# Side-chain requirements for a minibinder against FliS

The flagellar secretion chaperone FliS, from Pseudomonadota, presents a chemically mixed surface. At the site considered here, leucines, isoleucines and a tryptophan lie among serines, amides and acidic residues. A binder has to cover the nonpolar parts while accommodating the polar groups around them. All structures and binding outcomes described here are computed, and none is measured.

Target sequence: MALKGINAYKKGNLKQDVASADPHKITLMLMQGALDRMAYGKGCIERRDFEGKSDHLSRVSAILMNLRDTLDLDIGSEVSQNLFNLYDYMIQRVTDANIQNDLNIMDEVINLLLPIKTAWASIPEDAKQQAYEAQRQKRTAVV

Starting binder: PSEKIRKRYEKLEEKLKKENQQIYLALLAYYMYFFTLGGSSAFSDEELEKELDEFIAKYGISKKV

Computed backbone of the complex, before any changes:
């Protein structure tokens, strides 16, 4: 059924697409989006929709590159380097899955990304509010 | 955050990398949040210790005696 009579929903949806400034929520949406597209890509392979598969997996690669490139390696911690290398590995495996149409490689990437996303989603709400407010105050006070 | 609490997270990361990949991956997400994206100045050492203790309890991580 077409939603002809609900123009307010369309305008509200566009406004919501631009409004978020919460880095935690943005990162969670990226991780969930990558996982969703891995699932969609698997379905595309199963029904031999290779154009749709390539579209979804290309977006997964772009999301993973964004997650990798936002890591602060200037801290120089071994943990940050390990996570960078892990994202880099996942990007390579998504490319391999895309070329080979290999569902097992896609499952490998899902099994690496899903525990990260699940833990990210479970970070306590009070900690998220504290960090968000501190970041806003820091930017407002300086420039 | 202090070097002391950062090293505690790193020590647990090294342990989990050898013992349980899924929990290891979960810790990487917590580290990324509390030490990079969430803002290293947003949390005191006491708060970071509390969050790590809660992580350990949530995932049932045992320490060898």
């Amino acid at each position: 059924m077409a939603l002809k009579g609900i123009n307010a929903y369309k305008k509200g949806n566009l406004k919501q697409d631009v409004a978020s400034a919460d880095p935690h929520k943005i990162t969670l949406m990226l991780m969930q989006g990558a996982l969703d597209r891995m699932a969609y890509g698997k379905g595309c392979i199963e029904r031999r929709d290779f154009e749709g598969k390539s579209d979804h997996l290309s977006r997964v690669s772009a999301i993973l590159m964004n997650l990798r490139d936002t890591l602060d390696l200037d801290i120089g911690s071994e943990v940050s380097q390990n996570l960078f290398n892990l994202y880099d590995y996942m990007i390579q495996r998504v490319t391999d899955a895309n070329i080979q149409n290999d569902l097992n490689i896609m499952d490998e990437v899902i099994n690496l990304l899903l525990p990260i996303k699940t833990a990210w989603a479970s970070i306590p709400e009070d900690a998220k509010q504290q960090a968000y407010e501190a970041q806003r105050q820091k930017r407002t006070a300086v420039v | 955050p202090s070097e002391k609490i950062r090293k505690r997270y790193e020590k647990l990361e090294e342990k989990l990398k050898k013992e349980n990949q899924q929990i290891y991956l979960a810790l990487l997400a917590y580290y990324m949040y509390f030490f990079t994206l969430g803002g290293s100045s947003a949390f005191s050492d006491e708060e970071l210790e509390k969050e790590l203790d809660e992580f350990i309890a949530k995932y049932g991580i045992s320490k060898k005696v």

The binder has 65 residues. Its helix 2 lies against FliS, flanked by helix 1 on one side and by a loop and helix 3 on the other. Substitutions are always in the binder. Each mutant is made from and compared with the parent, meaning the best design so far.

## Helix 2 and its neighbors

The first mutant combines K17→N in helix 1 with L37→A in helix 2. In the parent, K17 only grazes FliS N82, while L37 rests against the target's P23 and W120. Predicted binding is far weaker, and the mutant cannot be placed reliably on the target. Alanine probably leaves a gap where leucine covered these nonpolar rings, although a contribution from K17→N cannot be excluded.

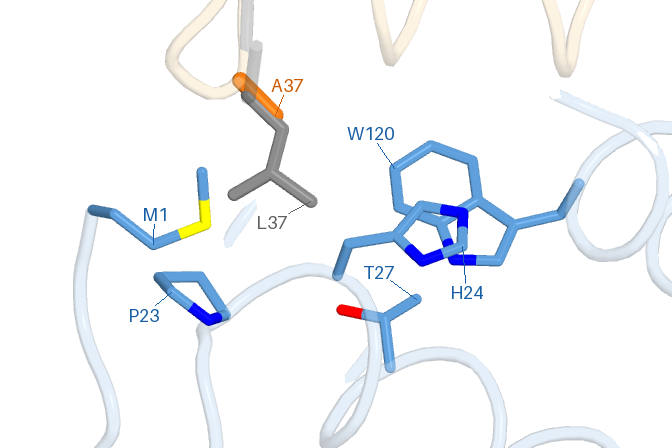
L37→A near FliS P23, H24 and W120, with the old side chain in gray, the new one in orange and the target's residues in blue. Dashes in these pictures mark polar contacts in a single prediction; the description keeps to bonds found in a majority of the models.

L25→F enlarges a helix 2 leucine that sits against the target's L112, P115 and I116. This mutant is predicted to bind much more weakly, and its position on FliS is uncertain. Both side chains are hydrophobic, so the likely problem is shape: a rigid ring may not fit the space that a branched leucine fills.

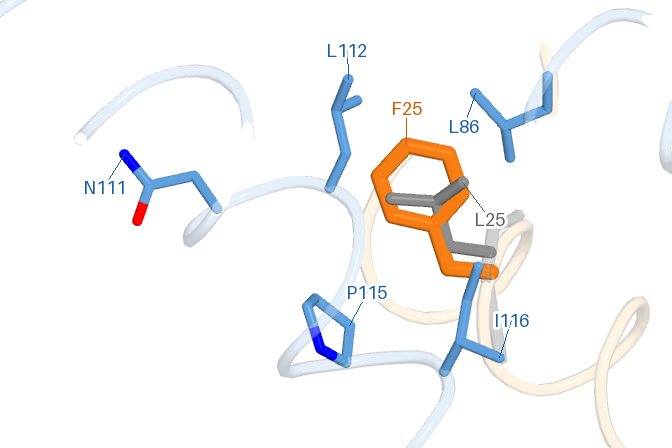
L25→F beside FliS L112, P115 and I116.

F34→L and F35→Q together replace adjacent rings on helix 2. F34 lies against FliS A127, and F35 has only marginal contact with FliS I75. Predicted binding weakens sharply, with no dependable model of the complex. Leucine may cover the small alanine less well than a flat ring does, and glutamine removes hydrophobic surface, but their effects cannot be separated.

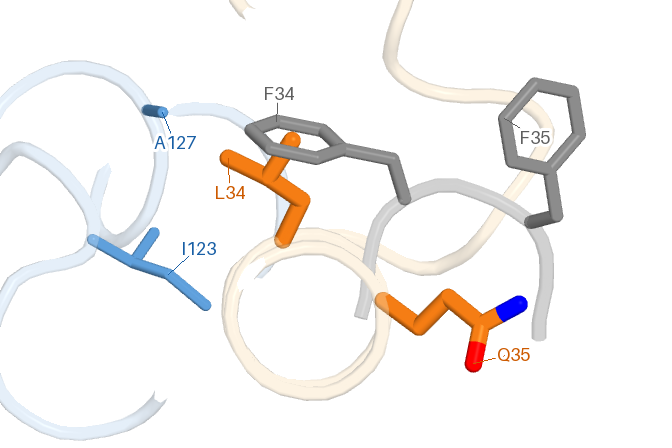
F34→L and F35→Q, overlaid on the parent's pose, with FliS I123 and A127.

Another mutant pairs L28→E with F35→I. L28 contacts the target's L83, while F35 again lies at the fringe near I75. The pair is predicted to bind far more weakly and has no well-defined placement. A carboxylate pressed against leucine would lose water without gaining a polar partner, which makes L28→E a plausible cause, though the lost ring at position 35 may also matter.

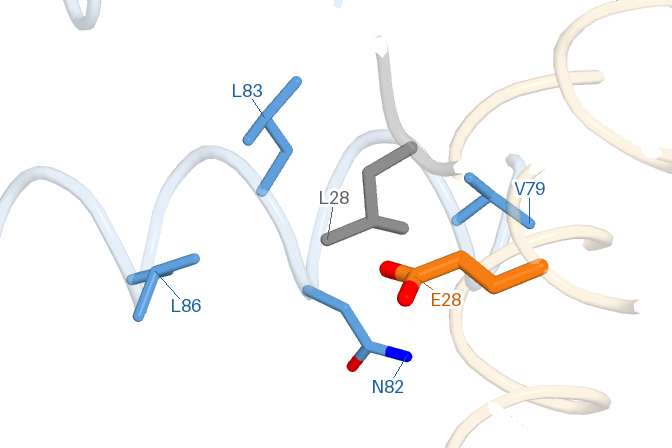
L28→E, overlaid on the parent's pose, near FliS V79, N82, L83 and L86.

Y24→W alters a helix 2 tyrosine that just reaches FliS N82. The result is much weaker predicted binding and an unresolved binding mode. So slight an original contact does not explain the loss. The larger indole may crowd the interface or disturb the binder's own fold.

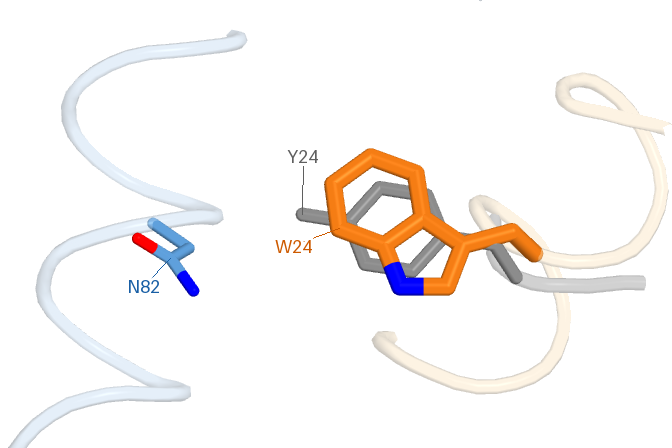
Y24→W next to FliS N82.

L25→Y returns to the patch formed by the target's L112, P115 and I116, this time together with A42→I in the loop. A42 touches FliS A131, and its backbone hydrogen-bonds to FliS Q130. Predicted binding is far weaker, and no trustworthy arrangement of the chains emerges. The result agrees with L25→F in suggesting that an aromatic ring fits poorly here, while the effect of A42→I alone remains unknown.

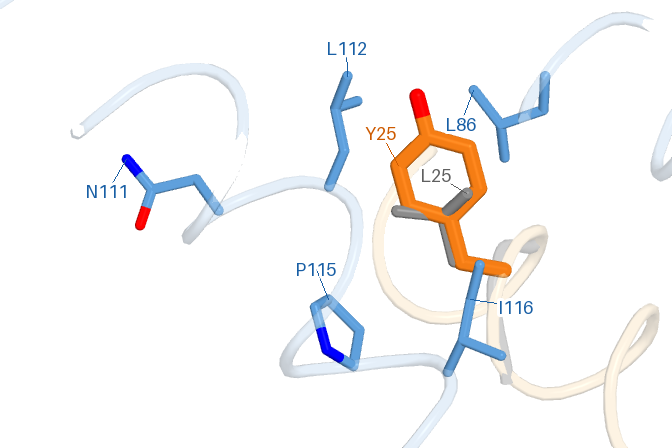
L25→Y beside FliS L112, P115 and I116.

## The middle of helix 2 and the face of helix 3

M32→E puts an acidic side chain in place of a methionine that lies among the target's L71, L83 and W120. The mutant is predicted to bind more tightly and becomes the parent. Glutamate keeps those contacts and adds a hydrogen bond to FliS S80, while the binder's T36 comes to rest against FliS I75. Its methylene groups can apparently stand in for part of the methionine, and the serine hydroxyl may offset the cost of bringing a carboxylate into nonpolar surroundings.

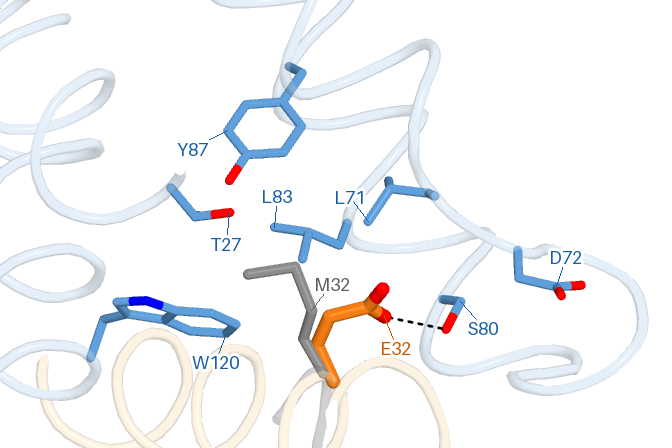
M32→E among FliS L71, S80, L83 and W120.

In helix 3, K50→R is combined with K58→L. K50 makes only glancing contact with FliS D126, and K58 hydrogen-bonds to FliS S122. Predicted binding falls steeply, and the binder's placement becomes unreliable. Arginine preserves the positive charge, whereas leucine cannot form the hydrogen bond. That casts suspicion on K58→L, but neither substitution is tested alone.

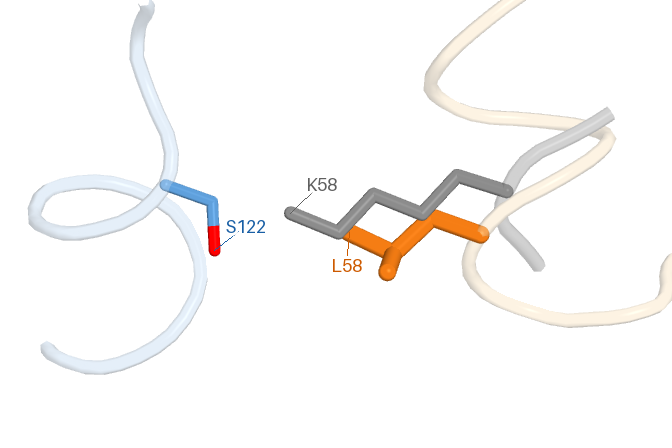
K58→L near FliS S122.

Y33→K replaces a helix 2 tyrosine that nestles among the target's H24, W120, I123 and K128. Binding is predicted to be much weaker, with no credible docked structure. A thin, flexible lysine probably cannot fill the space of the ring, and it would bring a positive charge close to K128.

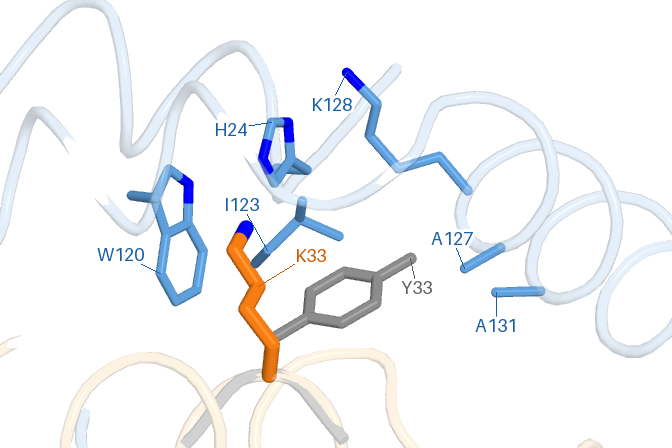
Y33→K, overlaid on the parent's pose, among FliS H24, W120, I123 and K128.

Y33→L offers the same target residues an uncharged, aliphatic side chain. This mutant is also predicted to bind far more weakly, and its orientation is left in doubt. Charge alone therefore cannot account for the sensitivity of this position. The pocket seems to need the breadth and flatness of an aromatic ring.

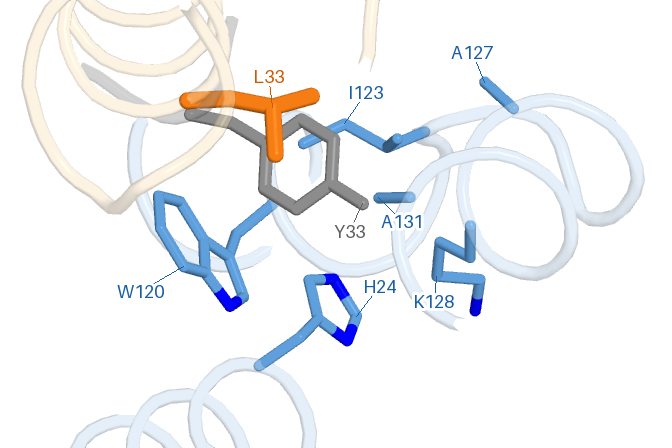
Y33→L, overlaid on the parent's pose, among FliS H24, W120, I123 and K128.

E51→Y changes a helix 3 glutamate that lies close to the like charge of FliS D126. Predicted binding is stronger, and the substitution is carried forward alongside E32. The tyrosine lies against the target's P124, D126 and A127 and hydrogen-bonds to D126 and the backbone of A127. The binder's K50 also forms a salt bridge with D126. The gain probably combines relief of repulsion with new packing and polar contacts.

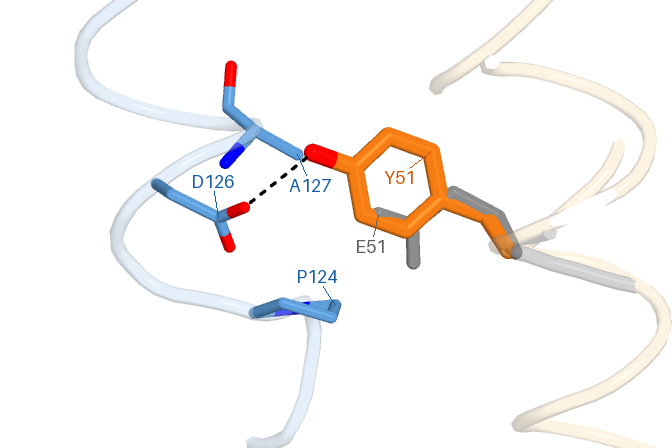
E51→Y beside FliS P124, D126 and A127.

Y33→F and G38→A are made together in helix 2. Y33 occupies the pocket of FliS H24, W120, I123 and K128, while G38 is only loosely in contact with FliS A131 and Q135. The double mutant is predicted to bind more tightly, so both substitutions enter the parent. F33 retains the tyrosine's neighbors and also reaches the target's A127 and A131, and the binder's A29 gains contact with W120. A38 stays peripheral. Removing the hydroxyl may let the ring settle more closely, and alanine may steady the helix, but neither substitution can be credited alone.

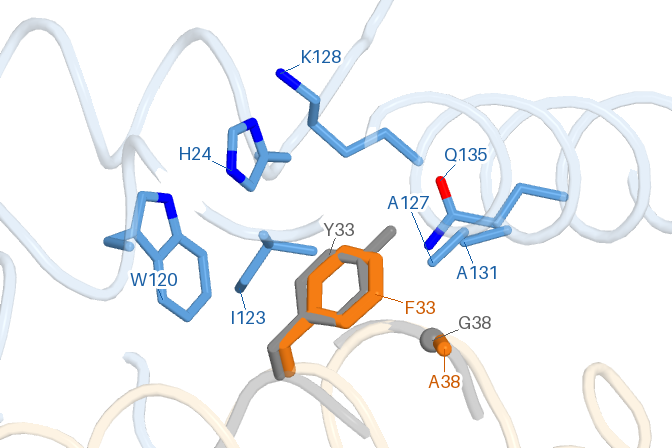
Y33→F and G38→A with FliS H24, W120, I123, A127, K128, A131 and Q135.

## The edges of helix 2 and the loop

T36→G removes the helix 2 side chain that rests on FliS I75. Predicted binding is essentially unchanged, and the parent is retained. Glycine hardly reaches I75, and the binder loses both the contact of A29 with W120 and the hydrogen bond from E32 to S80, while its E10 gains contact with FliS V79. Either these changes offset one another or none of the lost contacts is decisive.

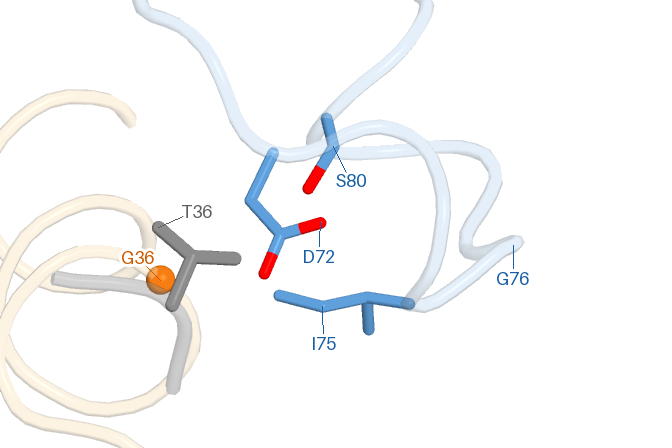
T36→G near FliS D72, I75, G76 and S80.

F35→A truncates the ring that only brushes FliS I75. The mutant is predicted to bind more weakly. Alanine remains just as marginal, the binder's Q22 gains contact with FliS P115, and E32 loses its hydrogen bond to S80. Since T36→G loses that bond without penalty, the contacts do not explain the result well. F35 may instead support the binder's own structure, which would also fit the weaker predictions for the double mutants with glutamine or isoleucine here.

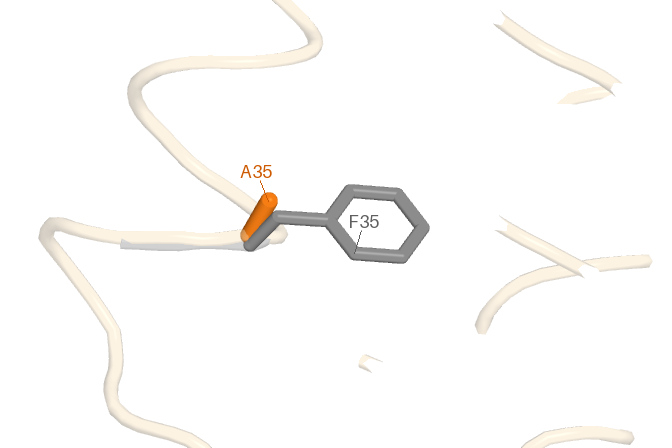
F35→A, with no target residue close enough to be drawn.

Q22→N in helix 2 is paired with F43→L in the loop. Q22 skims FliS P115, whereas F43 spreads across the target's A127, Q130 and A131. Predicted binding is weaker. N22 meets P115 more closely and the binder's L37 gains contact with FliS H24, but L43 reaches only Q130. The binder's F33 also loses contact with A131, and A42 loses its backbone hydrogen bond to Q130. The losses cluster around the loop, which suggests, without isolating it, that the smaller residue at position 43 is responsible.

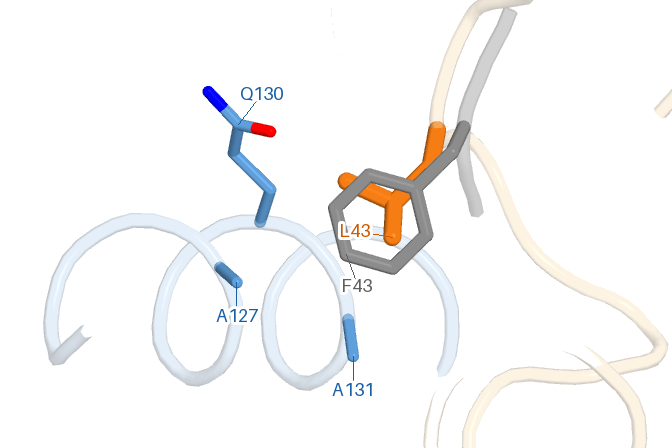
F43→L beside FliS A127, Q130 and A131.

Y30→Q replaces a helix 2 ring that leans on FliS I123. This mutant is predicted to bind far more weakly. Glutamine scarcely reaches the isoleucine, and the binder shifts on the target, with A29 parting from FliS W120 and T36 from FliS I75. The tyrosine probably acts as a brace that helps set the position of the whole helix.

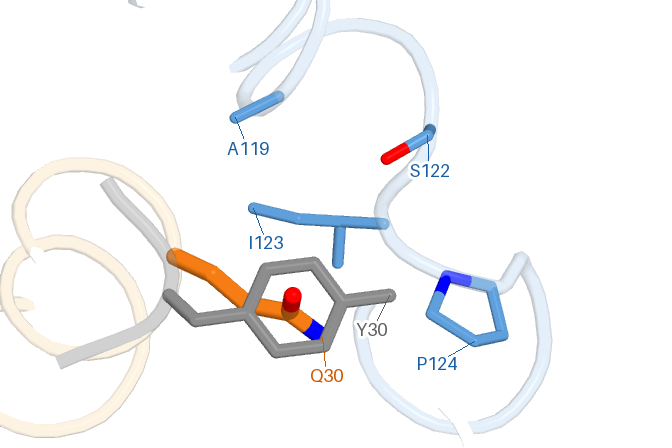
Y30→Q near FliS A119, S122, I123 and P124.

## The resulting interface

The best design carries M32→E, Y33→F, G38→A and E51→Y. It is predicted to bind far more tightly than the starting binder, and its interface is modelled with confidence.

Final binder: PSEKIRKRYEKLEEKLKKENQQIYLALLAYYEFFFTLAGSSAFSDEELEKYLDEFIAKYGISKKV

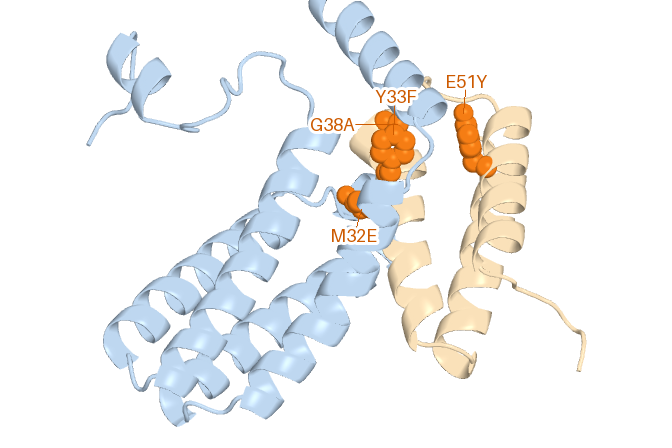
The whole final complex, with FliS in pale blue, the binder in pale orange and the side chains that differ from the start as orange spheres.

The predictions favor a closely fitted, largely hydrophobic helix 2. Binder position 25 suits leucine against FliS L112, P115 and I116. Position 33 calls for an aromatic ring beside FliS W120 and I123, with phenylalanine in the best design, and position 30 favors tyrosine over glutamine against I123. Evidence from double mutants also supports keeping L28, F34, L37 and F43. F35 is worth retaining despite its slight contact, whereas position 36 tolerates glycine.

Polar groups are favored where FliS supplies a partner: the binder's E32 near the target's S80, and its Y51 and K50 near D126. The predictions argue against an acidic residue facing D126, aromatic rings at position 25, tryptophan at 24, and lysine or leucine at 33. More tentatively, they also disfavor a charge at position 28 and the loss of lysine at 58.